The site on the crossover junction endodeoxyribonuclease RusA posed a mixed chemical problem. Nonpolar side chains from strands, loops and a helix lay among exposed backbone groups, so a binder had to cover a greasy surface while offering hydrogen bonds to the polar atoms it cut off from water.

Target sequence: MSDWLEIALPYPPSVNHYWRHTRNGRHYISEKGQAFREQVVEICKQFDPFKGAVQTVLQVYYPDKRRRDPDNLEKALWDALTIGGLIEEDHNQILVDKRMITAGFKKGGMIILKIRDYGNA

Starting minibinder, 64 residues: QEELRRRLYAIVFDSGDTVFIVLYFREGGRARAVGPKSVPASEATKAVIERIKRELIDEFLAAQ

Backbone model:
């Protein structure tokens, strides 16, 4: 059944540029992290939210051919999608079946999210 | 074609120093992506972005 929703998304800034840290051990989102989050939230407004468990495929177009840790991009992305309301939460009872594929390279980076309701529970 | 135009919309976002323009076609409560096209952020004037949106729309309609 071909019922995937496709959503194009920006590539998140690196973890080192996503968060800022204060002297007293607190951390907060940086300007770059906030800009990424706001763009994802605005994009999410164009689509109906998913309720409950979802199946996902991330097709990642990396910004260059440097070696990168895919775990870092996922954390920023799932957090932003949750804040934007597309998914209810970013834990194992919502993200039941997720895949990540290196789709290629595009200057600036880009991600295609494919998402659909997970089958009957 | 006017019916199809009503169901199209574009989303523009920055990623790095690149601006991406993505056209979406709304079908049955879901949307599918068409494109994307991109331009360097330094060249992404309002006029350039609007031209790219029109190109995406024209290409989509011609393929129908």
């Amino acid at each position: 059944m071909s019922d995937w929703l496709e959503i194009a998304l920006p590539y998140p800034p690196s973890v080192n540029h996503y968060w800022r840290h204060t002297r007293n051990g607190r951390h907060y989102i940086s300007e770059k992290g906030q800009a990424f989050r706001e763009q994802v939230v605005e994009i999410c407004k164009q689509f109906d939210p998913f309720k409950g468990a979802v199946q996902t495929v991330l097709q990642v177009y990396y910004p260059d051919k440097r070696r990168r840790d895919p775990d870092n991009l996922e954390k920023a992305l799932w957090d932003a999608l949750t804040i934007g309301g597309l998914i209810e939460e970013d834990h194992n009872q919502i993200l039941v079946d997720k895949r990540m594929i290196t789709a290629g390279f595009k200057k600036g980076g880009m991600i295609i999210l494919k998402i659909r309701d997970y089958g009957n529970a | 074609q006017e019916e199809l135009r009503r169901r199209l919309y574009a989303i523009v976002f920055d990623s790095g120093d690149t601006v991406f323009i993505v056209l979406y076609f709304r079908e049955g409560g879901r949307a599918r992506a068409v494109g994307p096209k991109s331009v360097p952020a330094s060249e992404a004037t309002k006029a350039v972005i609007e031209r790219i949106k029109r190109e995406l729309i024209d290409e989509f309609l011609a393929a129908q």

The binder met this site with three strands, and each round made replacements in the template, meaning the best design up to that point. All structures and binding effects described here were predicted by computation, and none was measured.

## Round 1: Y24→H

Binder Y24, on the second strand, lay against target I7 and F47 and hydrogen-bonded to the backbone of A8. Histidine was computed to be favorable, and this variant became the template. It kept those contacts, pressed against A8 and added a hydrogen bond to the target's E6 backbone, while binder P36 reached target K106. A ring with two nitrogens may have suited this exposed stretch of backbone.

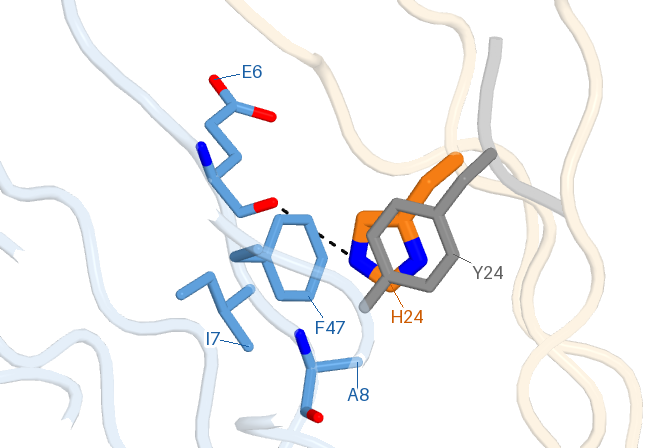
Y24→H, with the old side chain gray, the new one orange, and target E6, I7, A8 and F47 blue. Only one of the repeated predictions is pictured each time, with dashes for its possible hydrogen bonds; the description keeps to bonds found in a majority of the models.

## Round 2: I11→S + R26→S

On the first strand, binder I11 touched target I43, Q46 and F47; on the second, R26 hydrogen-bonded to the Q46 backbone. The pair was expected to hurt and was set aside. S11 hydrogen-bonded to Q46, S26 found no lasting partner, and binder H24 lost several contacts. Reduced nonpolar cover was a plausible cause, though neither replacement was tested alone.

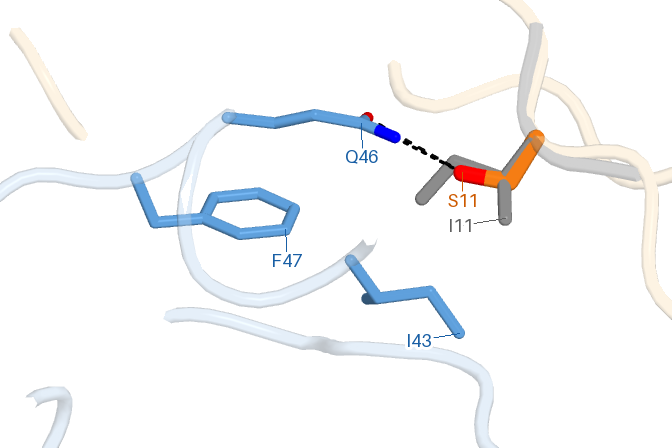
I11→S beside target I43, Q46 and F47.

## Round 3: A33→P

Binder A33, on the third strand, made a backbone hydrogen bond to target E6. Proline was computed to be neutral and was not kept. Lacking an amide hydrogen, it lost that bond but rested against target E6 and I112, perhaps an even trade.

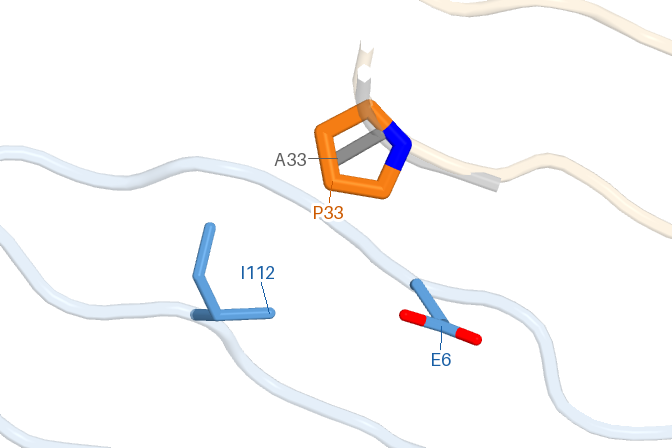
A33→P with target E6 and I112.

## Round 4: P36→I

Farther along that strand, binder P36 contacted target K106 and M110. Isoleucine was expected to make little difference, so the template stood. It retained only M110, and binder H24 lost touch with target I7 and F47. Either nonpolar side chain seemed adequate beside the methionine.

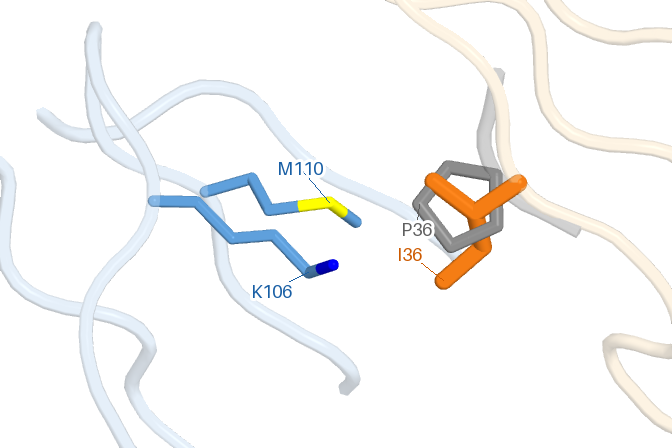
P36→I near target K106 and M110.

## Round 5: S15→N

Binder S15, on the first strand, sat against target P10 and hydrogen-bonded to the backbones of Y11, G108 and G109. Asparagine was computed to be strongly unfavorable and was dropped. The binder could no longer be placed reliably, possibly because the larger amide did not fit between these target loops as a hydroxyl had.

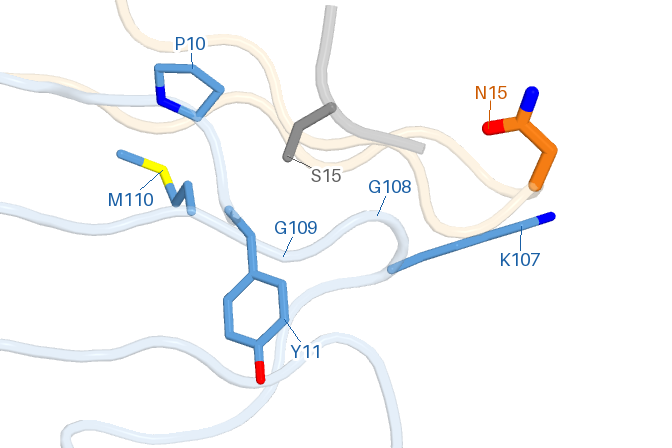
S15→N laid onto the template's pose, among target P10, Y11, G108 and G109.

## Round 6: F13→Y

The ring of binder F13, also on the first strand, covered target A8, L9, P10, I43 and M110. Tyrosine was expected to hurt badly, and phenylalanine stayed. No dependable model of the complex emerged. The added hydroxyl would probably have had to shed water in a nonpolar patch with little to bond to.

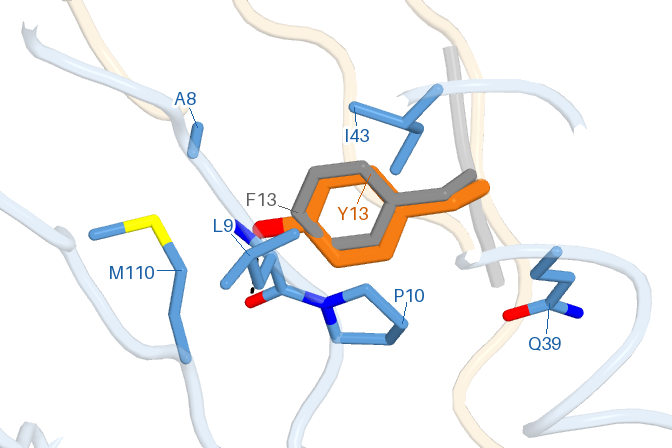
F13→Y amid target A8, L9, P10, Q39, I43 and M110.

## Round 7: R30→L

In the template, binder R30 on the third strand leaned on target D3. Leucine was computed to be highly unfavorable and was discarded. Its binding arrangement was uncertain. Losing a positive charge near acidic residues may have mattered, since R30 had formed a salt bridge with target D117 in the starting design, but the D3 contact alone hardly explained so large an effect.

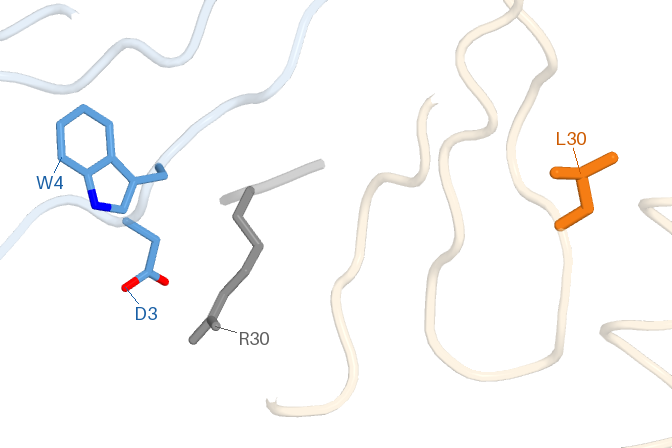
R30→L overlaid on the template's pose, with target D3 and W4.

## Round 8: D14→L

Binder D14, on the first strand, hydrogen-bonded through its backbone to target Q39. Leucine was expected neither to help nor to hurt and was not adopted. The bond persisted, which probably explained why such a different side chain was tolerated.

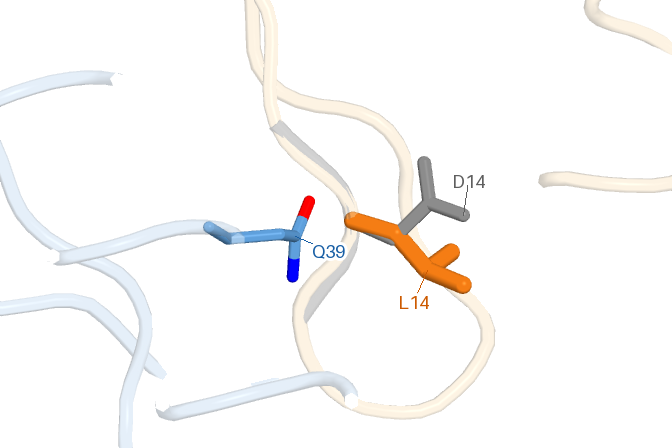
D14→L next to target Q39.

## Round 9: A10→Y + F20→I

Binder A10, on the first strand, only grazed target Q46, whereas F20, on the second, lay across target K106, G109 and M110. Together the replacements were computed to be very unfavorable, and neither was kept. The model gave no trustworthy placement. Added bulk at position 10, loss of the flat ring at 20, or both could have been responsible.

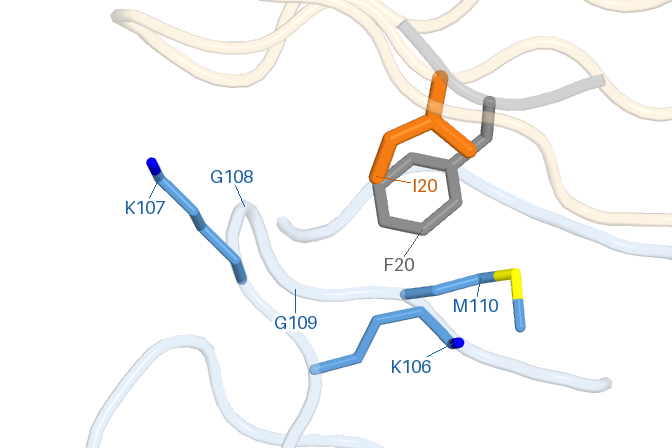
F20→I along target residues K106 to M110.

## Round 10: V22→E + R26→E

On the second strand, binder V22 touched target A8, and R26 bonded to the target's Q46 backbone. The glutamates were expected to hurt severely, leaving the template unchanged. The complex was too uncertain to assign contacts. Burying a charge beside A8 could have been costly, as could removing a hydrogen-bond donor at 26, but the effects were not separated.

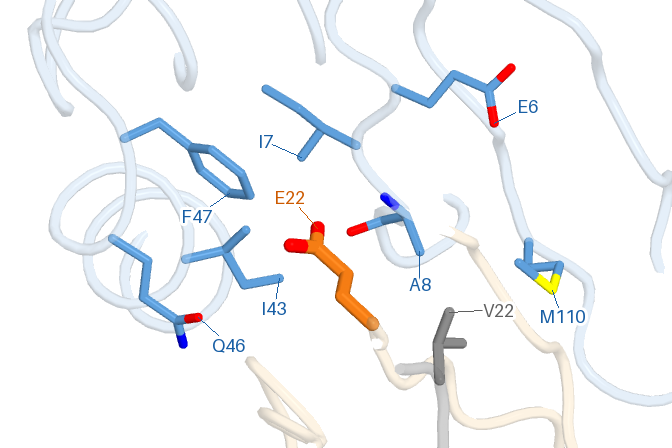
V22→E placed on the template's pose, with target residues including A8, I43, F47 and M110.

## Round 11: Y9→F

Binder Y9, on the first strand, made only glancing contact with target Q46 in the template. Phenylalanine was expected to help and was carried forward alongside H24. The ring settled against target Q46 and F47, although binder I11 lost Q46 and H24 lost target E6 and I7. Without its hydroxyl, the ring may have been easier to bury beside another aromatic group.

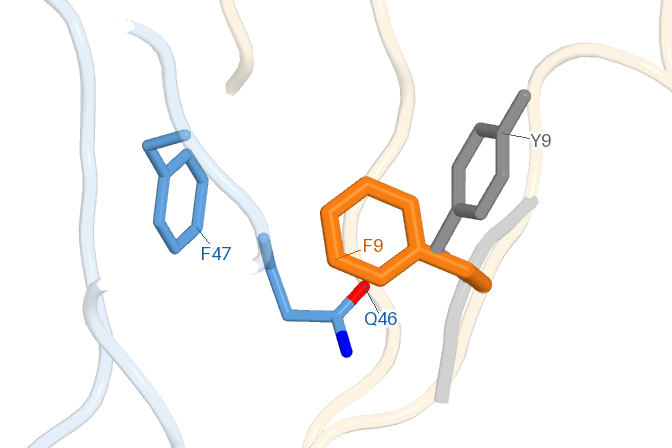
Y9→F beside target Q46 and F47.

## Round 12: S15→Q

In the new template, binder S15 still touched target P10 and linked the Y11, G108 and G109 backbones. Glutamine was computed to be markedly unfavorable, so serine remained. It kept the Y11 bond but lost those to the glycines, and the bond from binder D14 to target Q39 also disappeared. As with asparagine, a longer polar side chain seemed unable to reproduce serine's geometry.

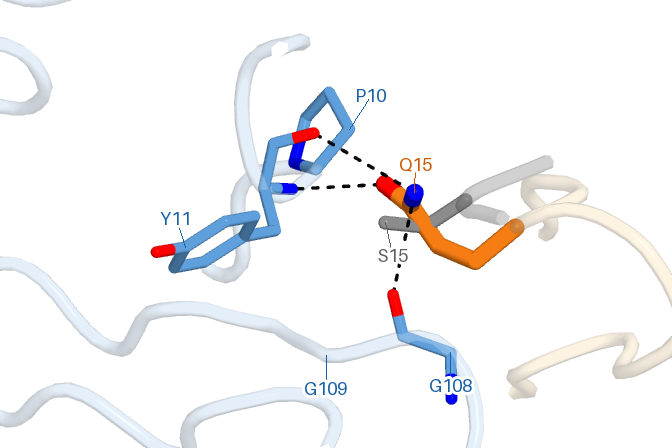
S15→Q with target P10, Y11, G108 and G109.

## Round 13: F13→I + H24→F

Binder F13 occupied the nonpolar patch around target L9 and M110, while H24 touched target A8 and bonded to its backbone. This combination was expected to hurt greatly and was abandoned. No reliable binding geometry was found. Isoleucine lacked the breadth of a ring and phenylalanine lacked histidine's hydrogen-bonding atoms, so either might have contributed.

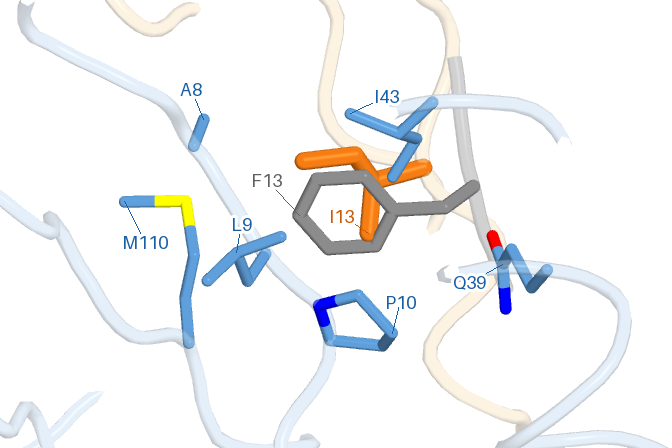
F13→I among target A8, L9, P10, Q39, I43 and M110.

## Round 14: D58→E

Binder D58, on the second helix, had no consistent contact with the target. Glutamate was computed to change little and was not retained. It too stayed clear of the interface and preserved the charge, which probably accounted for the result.

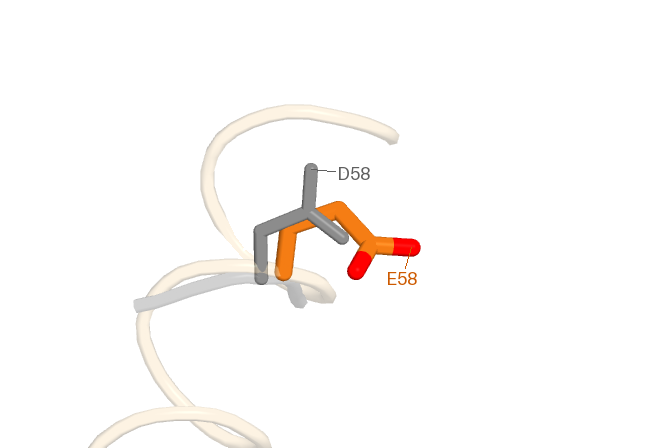
D58→E, with no target residue close enough to be drawn.

## Round 15: H24→Y + P36→I

Binder H24 touched and hydrogen-bonded to target A8, and P36 met target K106 and M110. The pair was computed to be roughly neutral, and the template held. Tyrosine kept the A8 bond and regained target I7 and F47, while isoleucine touched only M110. Gains and losses elsewhere may have balanced, and histidine's earlier advantage may have depended on the surrounding residues.

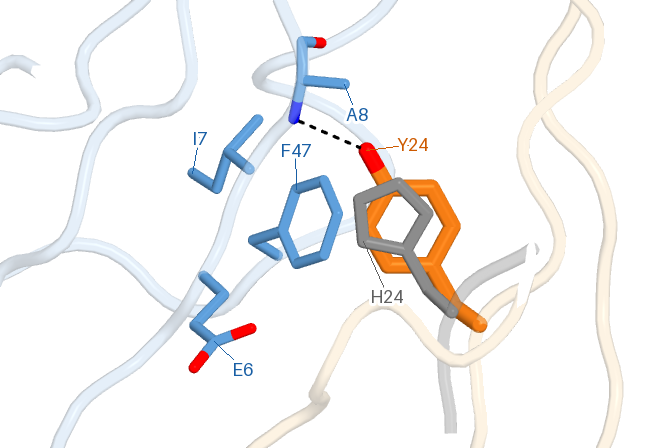
H24→Y near target E6, I7, A8 and F47.

## Round 16: V22→M + A33→G

Binder V22 rested on target A8, and the A33 backbone bonded to target E6. These replacements were expected to hurt substantially and were left behind. Methionine also reached target I112 and glycine kept the E6 bond, but binder H24 left A8 and bonded to the E6 backbone. Crowding by methionine or a looser strand with glycine could each have played a part.

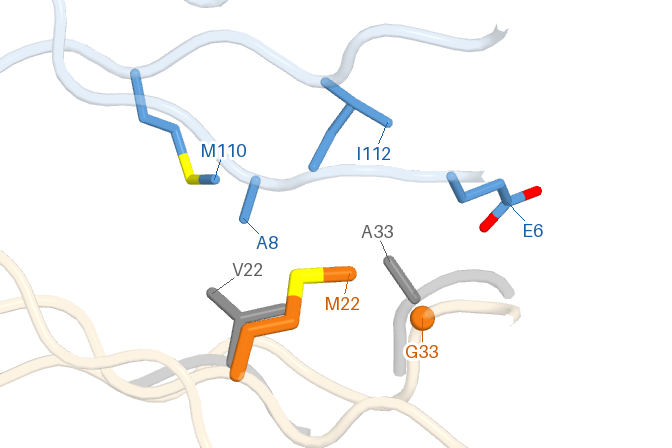
V22→M + A33→G with target E6, A8, M110 and I112.

## Round 17: D17→G + P36→I

Binder D17 sat in the loop between the first two strands without a regular target partner, while P36 touched target K106 and M110. The combination was computed to be favorable, and both replacements entered the template. G17 remained out of contact, I36 kept both partners, and binder H24 recovered its bond to the target's E6 backbone, although binder F9 and R26 lost target Q46. These contacts did not clearly explain the gain. Glycine may have eased the turn, since P36→I had been neutral in an earlier template, but D17→G was never tested alone.

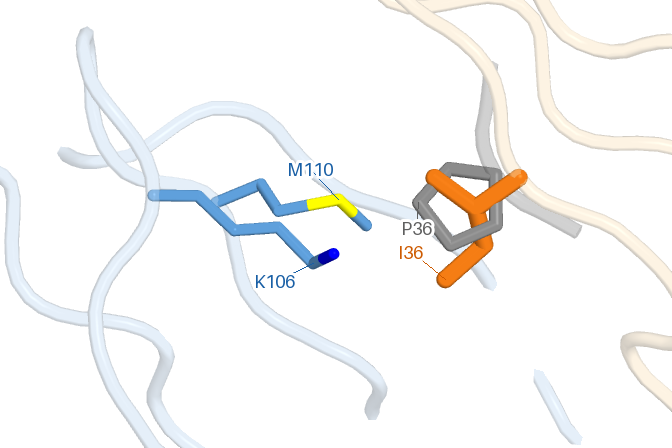
P36→I beside target K106 and M110.

## The final design and what the site favored

The best design came from round 17 and carried Y9→F + D17→G + Y24→H + P36→I. It was computed to be far more favorable than the start, with a confidently predicted interface.

Final sequence: QEELRRRLFAIVFDSGGTVFIVLHFREGGRARAVGIKSVPASEATKAVIERIKRELIDEFLAAQ

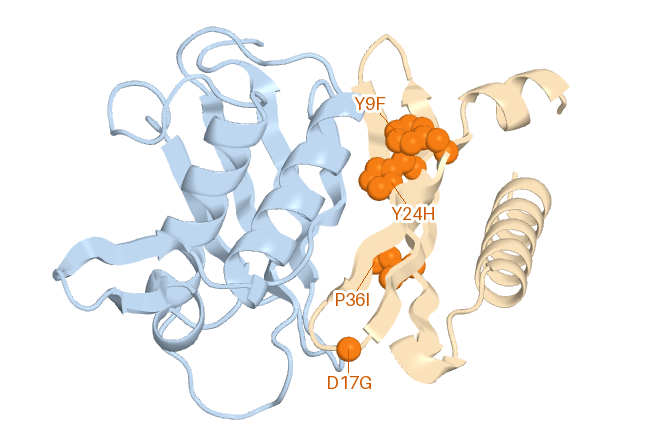
The whole final complex, with the target pale blue, the binder pale orange, and side chains that differ from the start as orange spheres.

The predictions favored a nonpolar binder face bordered by hydrogen bonds to the target's backbone. Phenylalanine at binder position 13 covered target A8, L9, P10 and M110, and phenylalanine was preferred to tyrosine at position 9, beside target F47. Binder I11, F20 and V22 extended this face, although the evidence for them came only from paired replacements. Either proline or isoleucine served at 36.

Among the binder's polar positions, the models favored a small hydroxyl at 15, linking the target's Y11, G108 and G109 backbones, and a hydrogen-bonding ring at 24 beside target A8, with histidine preferred in the one direct comparison. They also favored arginine at 30, which in the final design lay along target D3, W4, L5 and F50 and formed a salt bridge with D117. Binder positions 14, 33 and 58 tolerated the single replacements tried.

The predictions argued most directly against longer amides at binder position 15, an added hydroxyl at 13 and leucine in place of arginine at 30. More tentatively, they argued against polar or bulkier residues in place of the nonpolar side chains at 11 and 22.